Engineer: The target is a nitrite reductase from Cytophagales, possibly just one domain of it: MSKKYTLGANREGAINLLPDGIIKLVQVGSTKVCLVRMAEAVYAFQHLCPHQAASLYEGKVNGMGQVICPLHHYRFDMKTGDVMSGTCPDLKTFPAKLTEEGIVIYI

The starting binder is a nanobody of 117 residues: QVQLQESGGGLVQAGGSLRLSCKASGILSRIDLMTWYRQAPGKERELVALIKSDGYIRTVDSVKGRFTISRDNVQNTVYLEMNNLKPEDTAVYYCNAGPYWSDVEYWGQGTQVTVSS

The two are predicted to dock like this:
């Protein structure tokens, strides 16, 4: 059963916490989660790349909404987790959204 | 439309030091992640060190304690201080950057580092 977590106190605080397009690594409960905001959308995904466990916090985000692993440049859709280049398991994602109470994440 | 220019390479004897620079110019965009890679003859390009705009740093184990990465956010310049150089550090060193909204990775032309025994 997933739990609800809220970050940033309110909408303005959440936006300040997540500058547009920058990968942040946060502890959400017992899980390390990468967070990315692109305009009003928020994406939450696993910390370690499914291929060989490189840190996605050290990765990049492109304009297509994909996170790029720093080790072998595998690309994953941040919304769906689908692997877009390379052969490895899909990226685990978590429901997340920007609300008036902050960033809401279900893990 | 980021232009990257590496400098500071050269020939040095083992145990010596070099300081590489990578200046990003051409676009007034925010650059979060800047990375140094290297490629030795006949080998694949490998990560050396990275630095994020918030100060997060990582260096790979093979150069840990010998190489130090730093950045000047005002000038969008990243430095790689290389100390106690070894012949196995011989490679072309490349700087890499990419703002989040870019679909194209930006690479410099590379700067040669040669460490003689």

Where do they meet?

Analyst: The site takes in the target's loop from P19 to I23, the adjoining K24, helical Y57 and E58, and the stretch from G59 to M64, with M38, I68, P70 and H73 nearby. Numbering runs sequentially along each chain, without an antibody scheme. Every structure and outcome here is computed, and none comes from an assay.

At the start, the binder's CDR2 gathers around the target's Y57 and E58. From CDR1, D32 rests on the target's I22 and L33 on its K60. From CDR3, N96 and E105 make polar contacts with that same lysine, while Y100 reaches the target's D20 and G21.

Engineer: What does Y100G do in CDR3?

Analyst: The score is essentially unchanged, so the starting sequence remains the working design. Tyrosine lies against the target's D20 and G21 and hydrogen-bonds to D20, whereas glycine only grazes V61 through G63. Meanwhile the binder's G98 backbone and P99 pick up the target's K60, which may offset the loss.

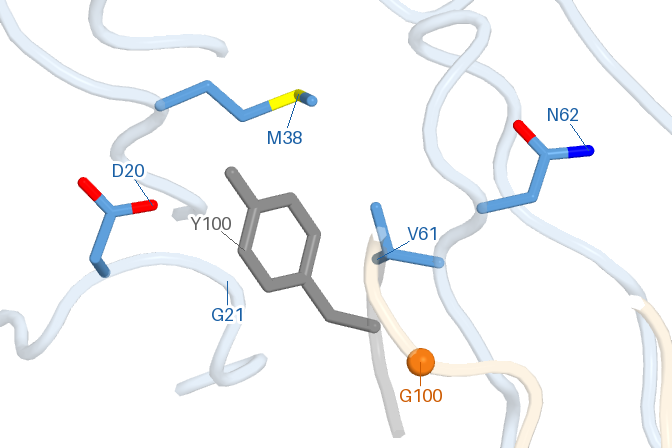
Y100G near the target's D20, G21 and V61, with the old side chain in gray, the new residue in orange and target residues in blue. In every panel, a dashed line is a polar contact in that particular model; some don't hold up in repeat predictions, and the text doesn't count them.

Engineer: And L50F, in CDR2?

Analyst: It is predicted to bind worse. Leucine sits against the target's E58, but with phenylalanine no reliable pose emerges. A rigid ring may be too bulky for that space.

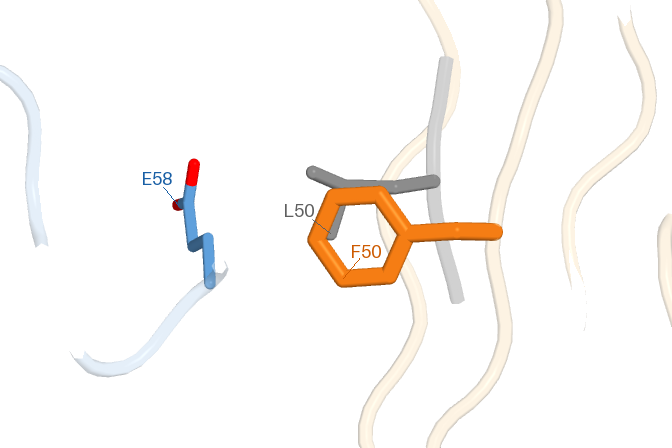
L50F beside the target's E58.

Engineer: How does K52N fare in the same loop?

Analyst: The modelled interaction gets weaker. The binder's lysine lies along the target's Y57 and donates a hydrogen bond to its backbone. The variant's placement is uncertain, but asparagine is probably too short to do both jobs.

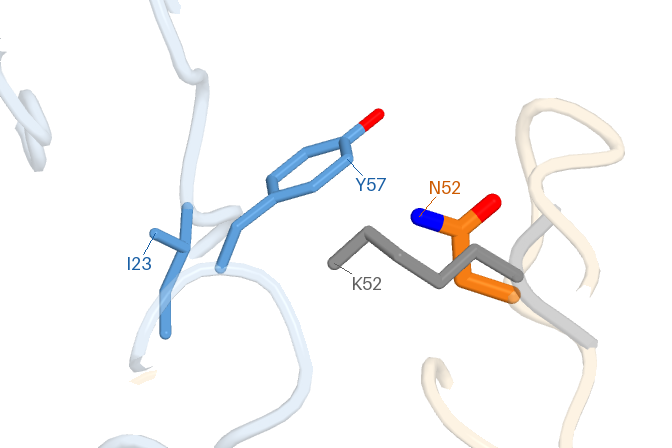
K52N laid onto the earlier design's pose, with the target's I23 and Y57.

Engineer: What about G98L, in CDR3?

Analyst: That is a large predicted gain, and it becomes the working design. Glycine makes no lasting contact, while leucine settles against the target's K60 and N62, plausibly covering their nonpolar portions. Hydrogen bonds appear elsewhere too: the binder's D32 and K52 reach the target's I23 backbone, and S102 pairs backbone to backbone with its G63. The leucine seems to help seat the wider interface.

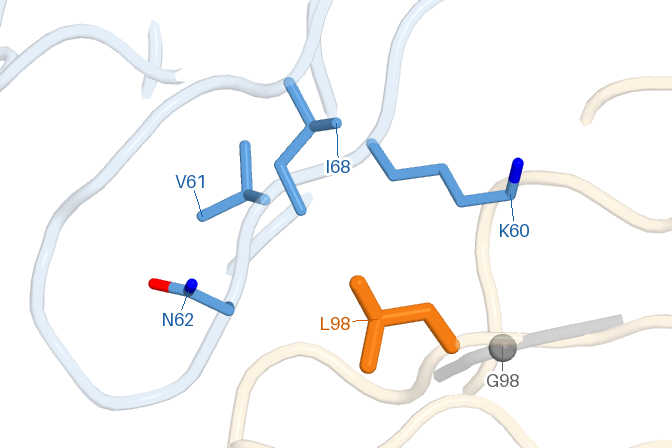
G98L with the target's K60, V61, N62 and I68.

Engineer: With L98 in place, what happens with P99I next door?

Analyst: It is predicted to destabilize the complex severely. Proline only brushes the target's V61, yet the isoleucine variant has no dependable pose. Direct contacts explain little here; proline's restricted backbone may hold CDR3 in shape.

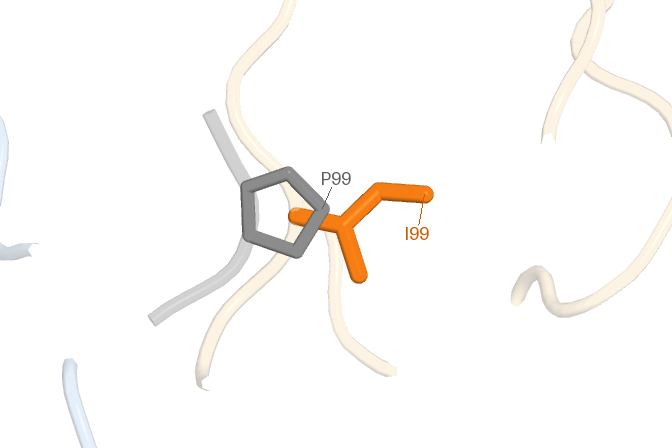
P99I, with no target residue near enough to be drawn.

Engineer: What comes of D32Y in CDR1?

Analyst: The variant is far inferior by the score. Aspartate nestles against the target's I22 and hydrogen-bonds to the I23 backbone. Tyrosine leaves the pose unresolved, perhaps because its ring cannot fit where a short polar group approaches the main chain.

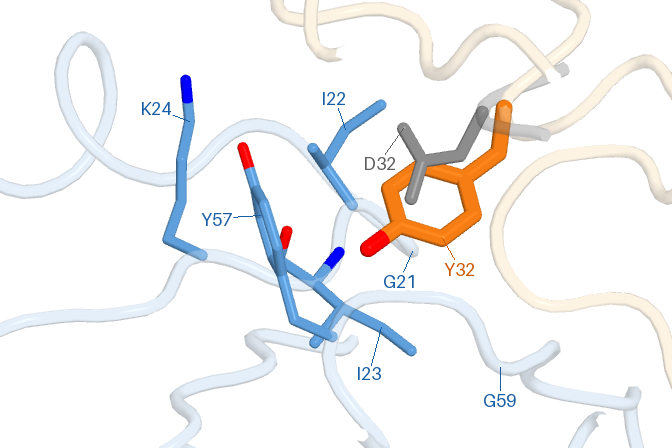
D32Y laid onto the earlier design's pose, near the target's I22, I23 and K24.

Engineer: Back at position 99, how does P99D do?

Analyst: It is predicted to bind much worse, again with no trustworthy pose to replace the one where proline skims the target's V61. Both a hydrophobic and a charged replacement lose heavily, which suggests that proline's backbone geometry is what counts.

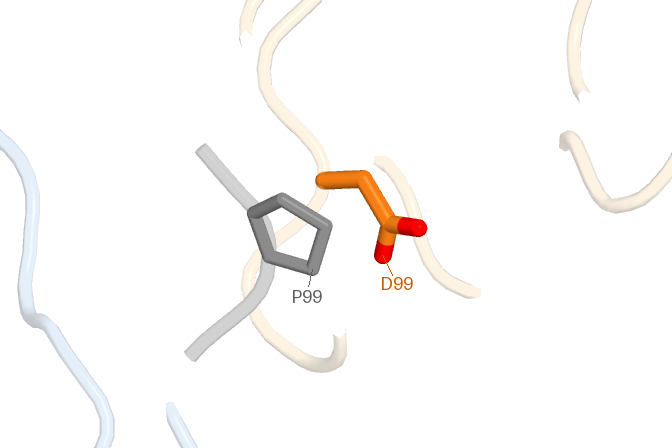
P99D, with no target residue within drawing range.

Engineer: And D54Y in CDR2?

Analyst: That brings a predicted loss. In the working design, aspartate forms a salt bridge with the target's K24 and a hydrogen bond with Y57. Tyrosine keeps neither and hardly reaches P19. The binder gains contacts with the target's G59, I68 and P70, but its D32 and K52 let go of the I23 backbone, so the shifted fit appears to be a poor trade.

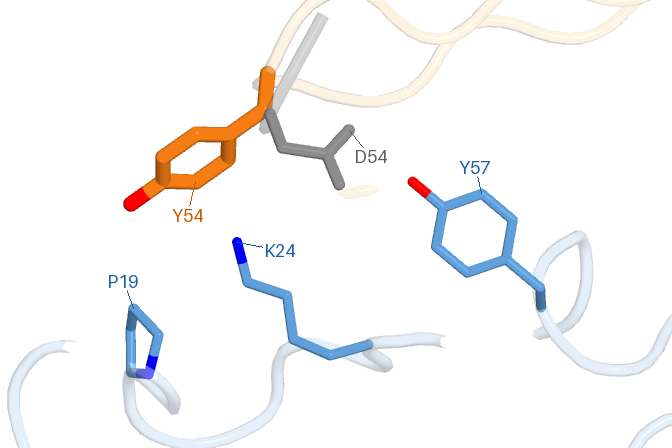
D54Y with the target's P19, K24 and Y57.

Engineer: What does Y100K do on the L98 background?

Analyst: It is predicted to destabilize the complex. Tyrosine covers the target's D20 and G21 and shares a backbone hydrogen bond with G63. Lysine keeps only G21, forming no salt bridge with the acidic D20. The binder's W101 takes over D20 and its D103 bonds to the G63 backbone, but the hydrogen bonds to the target's I23 vanish. Since glycine was tolerated in the starting design, the cost may come from this rearrangement more than from losing the ring.

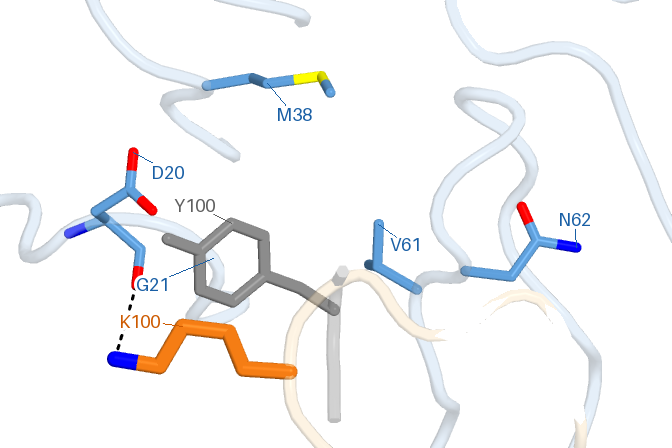
Y100K near the target's D20, G21 and M38.

Engineer: Further along CDR3, what about D103P?

Analyst: The modelled interaction gets stronger, and the working design now carries G98L/D103P. Aspartate rests on the target's M64, while proline touches G63 and M64 only lightly. However, the binder's L98 now also packs against the target's V61. Proline may stiffen the loop in a shape that seats the leucine more fully.

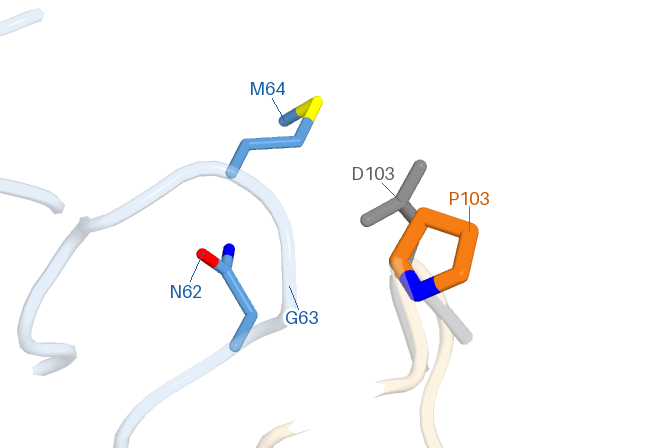
D103P beside the target's N62, G63 and M64.

Engineer: How does R58K compare, in CDR2?

Analyst: It is about level by the score, and arginine stays. Either side chain lies against the target's E58 and forms a salt bridge with it, so a long, positively charged residue seems sufficient.

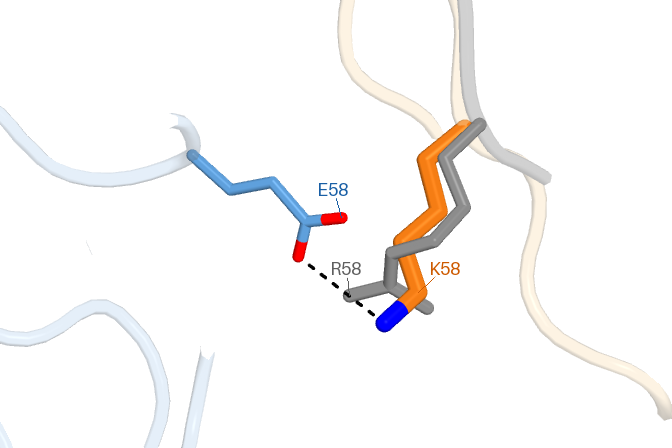
R58K with the target's E58.

Engineer: What about Y56R, close by?

Analyst: The predicted loss is large. The binder's tyrosine leans on the target's Y57 and E58 and hydrogen-bonds to the glutamate. Arginine might look suited to an acidic neighbor, but it yields no credible pose. The flat ring with its hydroxyl probably supplies a fit that charge cannot replace.

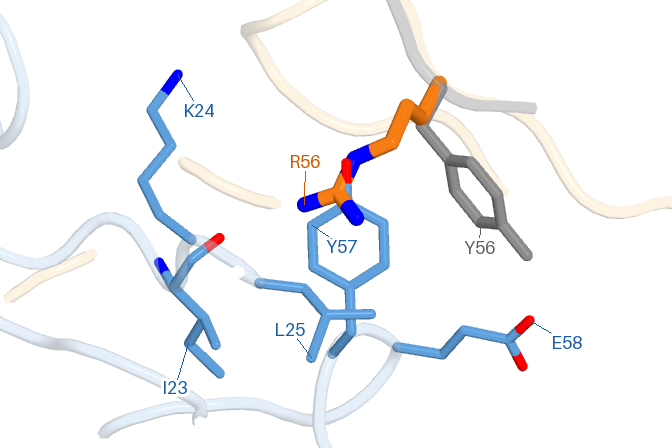
Y56R laid onto the earlier design's pose, near the target's K24, Y57 and E58.

Engineer: And L98S?

Analyst: The modelled interaction gets much weaker. Leucine spans the target's K60, V61 and N62, whereas serine reaches only K60. Together with the original glycine, this points to a need for nonpolar bulk here.

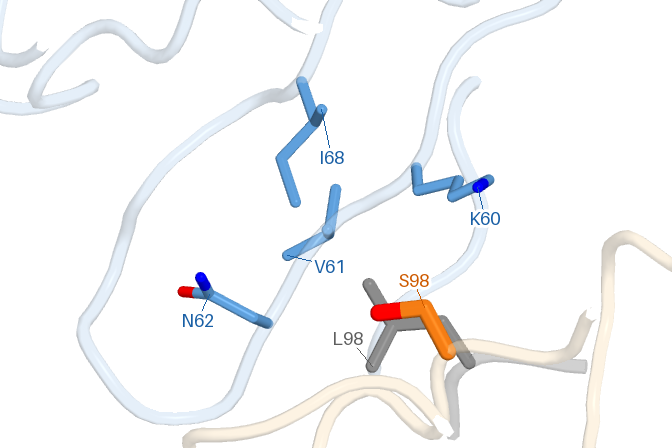
L98S with the target's K60, V61, N62 and I68.

Engineer: What is the effect of S53R in CDR2?

Analyst: It is predicted to bind far worse. Serine makes glancing contact with the target's I22, and arginine adds only a similar touch on P19. Elsewhere, the binder's L98 slips off the target's V61. A long, charged side chain may disturb the seating, though these contacts hardly account for so large a drop.

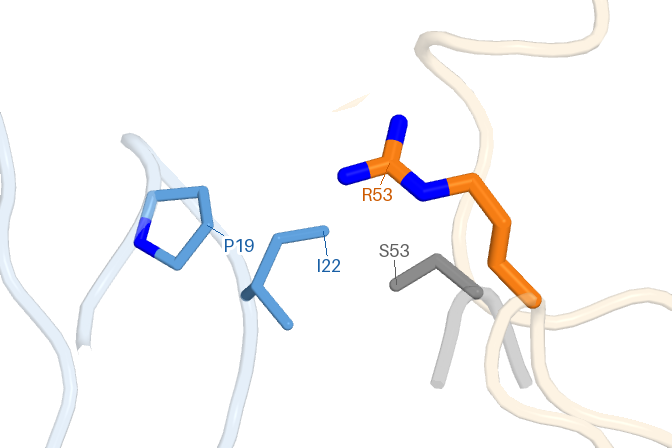
S53R near the target's P19 and I22.

Engineer: In CDR1, what does L33A do?

Analyst: It is predicted to stabilize the complex substantially, and it joins G98L/D103P in the working design. Alanine still touches the target's K60, as leucine does. The binder's E105 loses its salt bridge to that lysine, but T35 gains a hydrogen bond to it. The binder's framework residue Y37 also meets the target's H73 and bonds to the P70 backbone. Trimming the side chain seems to let this face of the nanobody come closer.

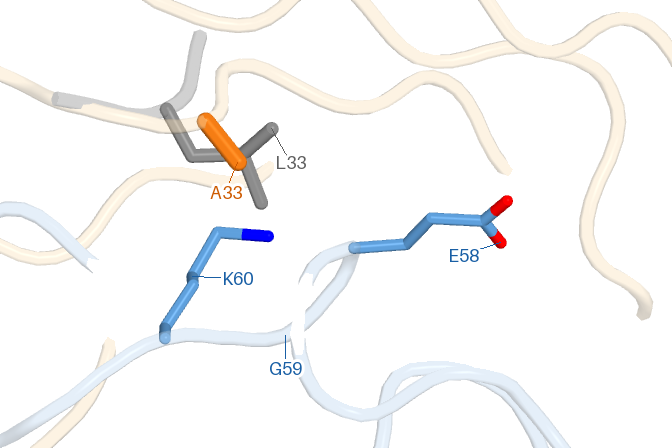
L33A beside the target's E58, G59 and K60.

Engineer: On that background, how does D54S fare?

Analyst: It is inferior by the score. Aspartate hydrogen-bonds to the target's Y57, which serine scarcely reaches. A new bond from the binder's R30 to the target's D20 backbone apparently does not compensate. As tyrosine also loses here, the carboxylate's reach and charge probably matter.

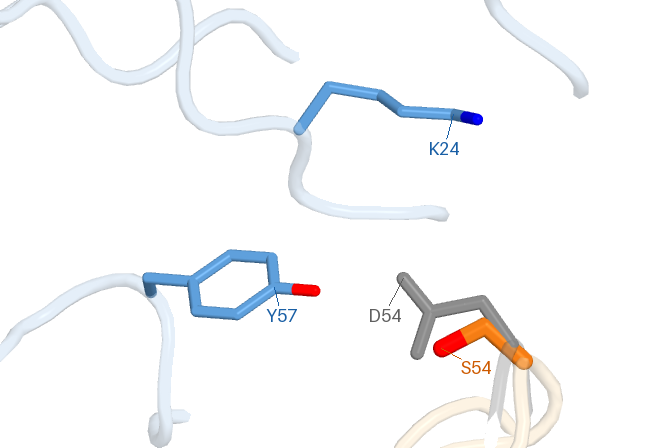
D54S with the target's K24 and Y57.

Engineer: And D32T?

Analyst: The modelled interaction weakens sharply. Threonine gives up aspartate's hold on the target's I22 and I23 backbone and merely skirts G21 and V61. Salt bridges form from the binder's R30 to the target's D20 and from its D54 to K24. However, the binder's K52 loses its packing on the target's Y57, D54 its hydrogen bond there, and Y100 its packing on D20. With tyrosine also costly, aspartate looks like an anchor that keeps the neighboring loops aligned.

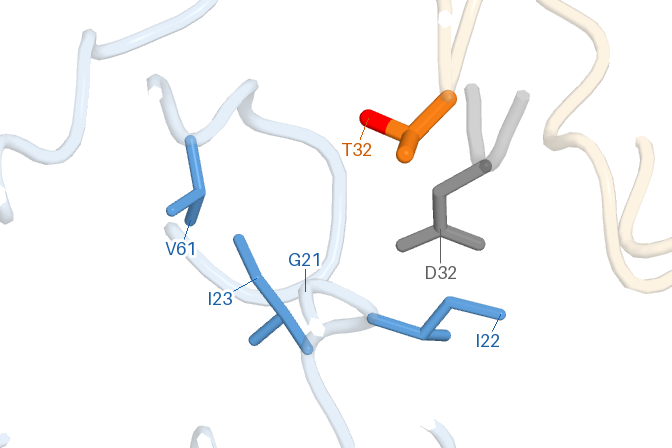
D32T near the target's G21, I22, I23 and V61.

Engineer: What happens with L50Y?

Analyst: It is predicted to bind much worse. Tyrosine sits against the target's E58 just as leucine does, so the contacts do not explain the loss. Given the phenylalanine result, an aromatic ring may simply crowd this spot.

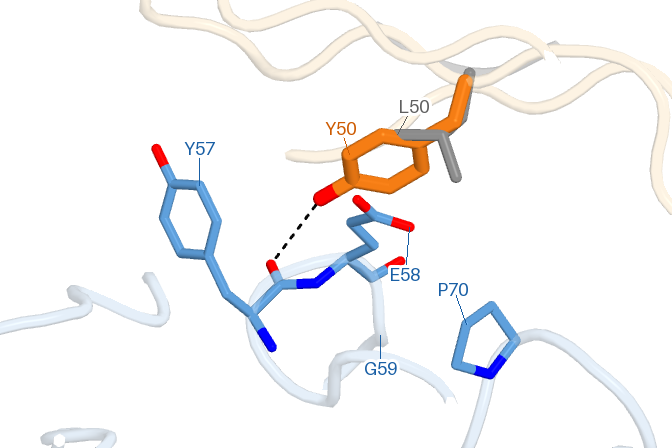
L50Y with the target's Y57, E58, G59 and P70.

Engineer: Which design is best overall?

Analyst: The one carrying L33A/G98L/D103P. It is predicted to bind far better than the start, and its interface is modelled with confidence: QVQLQESGGGLVQAGGSLRLSCKASGILSRIDAMTWYRQAPGKERELVALIKSDGYIRTVDSVKGRFTISRDNVQNTVYLEMNNLKPEDTAVYYCNALPYWSPVEYWGQGTQVTVSS

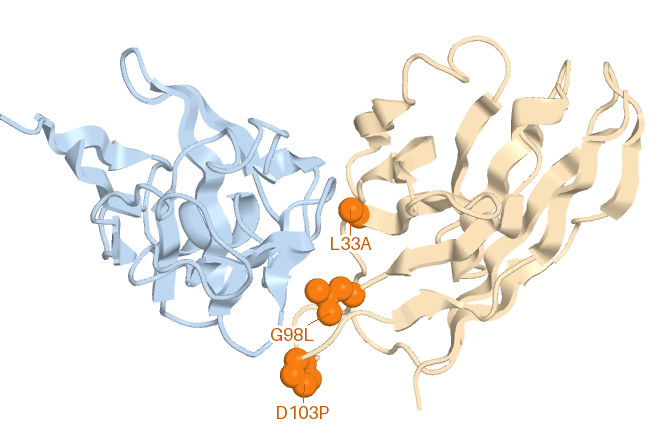
The whole final complex, with the target in pale blue, the binder in pale orange and the side chains changed by L33A/G98L/D103P as orange spheres.

Engineer: So what does this target want from a binder?

Analyst: The predictions favor a close fit around the target's K60, with a small residue at binder position 33, hydrogen bonds from T35 and N96, and a hydrophobic leucine at 98 covering the target's K60 through N62. Prolines are favored at 99 and 103, probably for loop shape, while the backbones of Y100 and S102 bond to the target's G63. At the edge, the binder's Y37, E105 and W107 meet the target's H73, though no variant probes them.

Around the target's Y57 and E58, the preference is for leucine at binder position 50, a long lysine at 52, aspartate at 54, tyrosine at 56 and either arginine or lysine at 58. Aspartate at 32 suits the target's I22 and the I23 backbone.

The predictions argue against aromatic rings at binder positions 32, 50 and 54, arginine at 53 or 56, lysine at 100, shrinking 52 or 98, and replacing P99. They also disfavor trading the aspartates at 32 and 54 for small hydroxyl side chains. New salt bridges alone are a poor guide, since the predicted gains come with substitutions that appear to seat the whole interface better.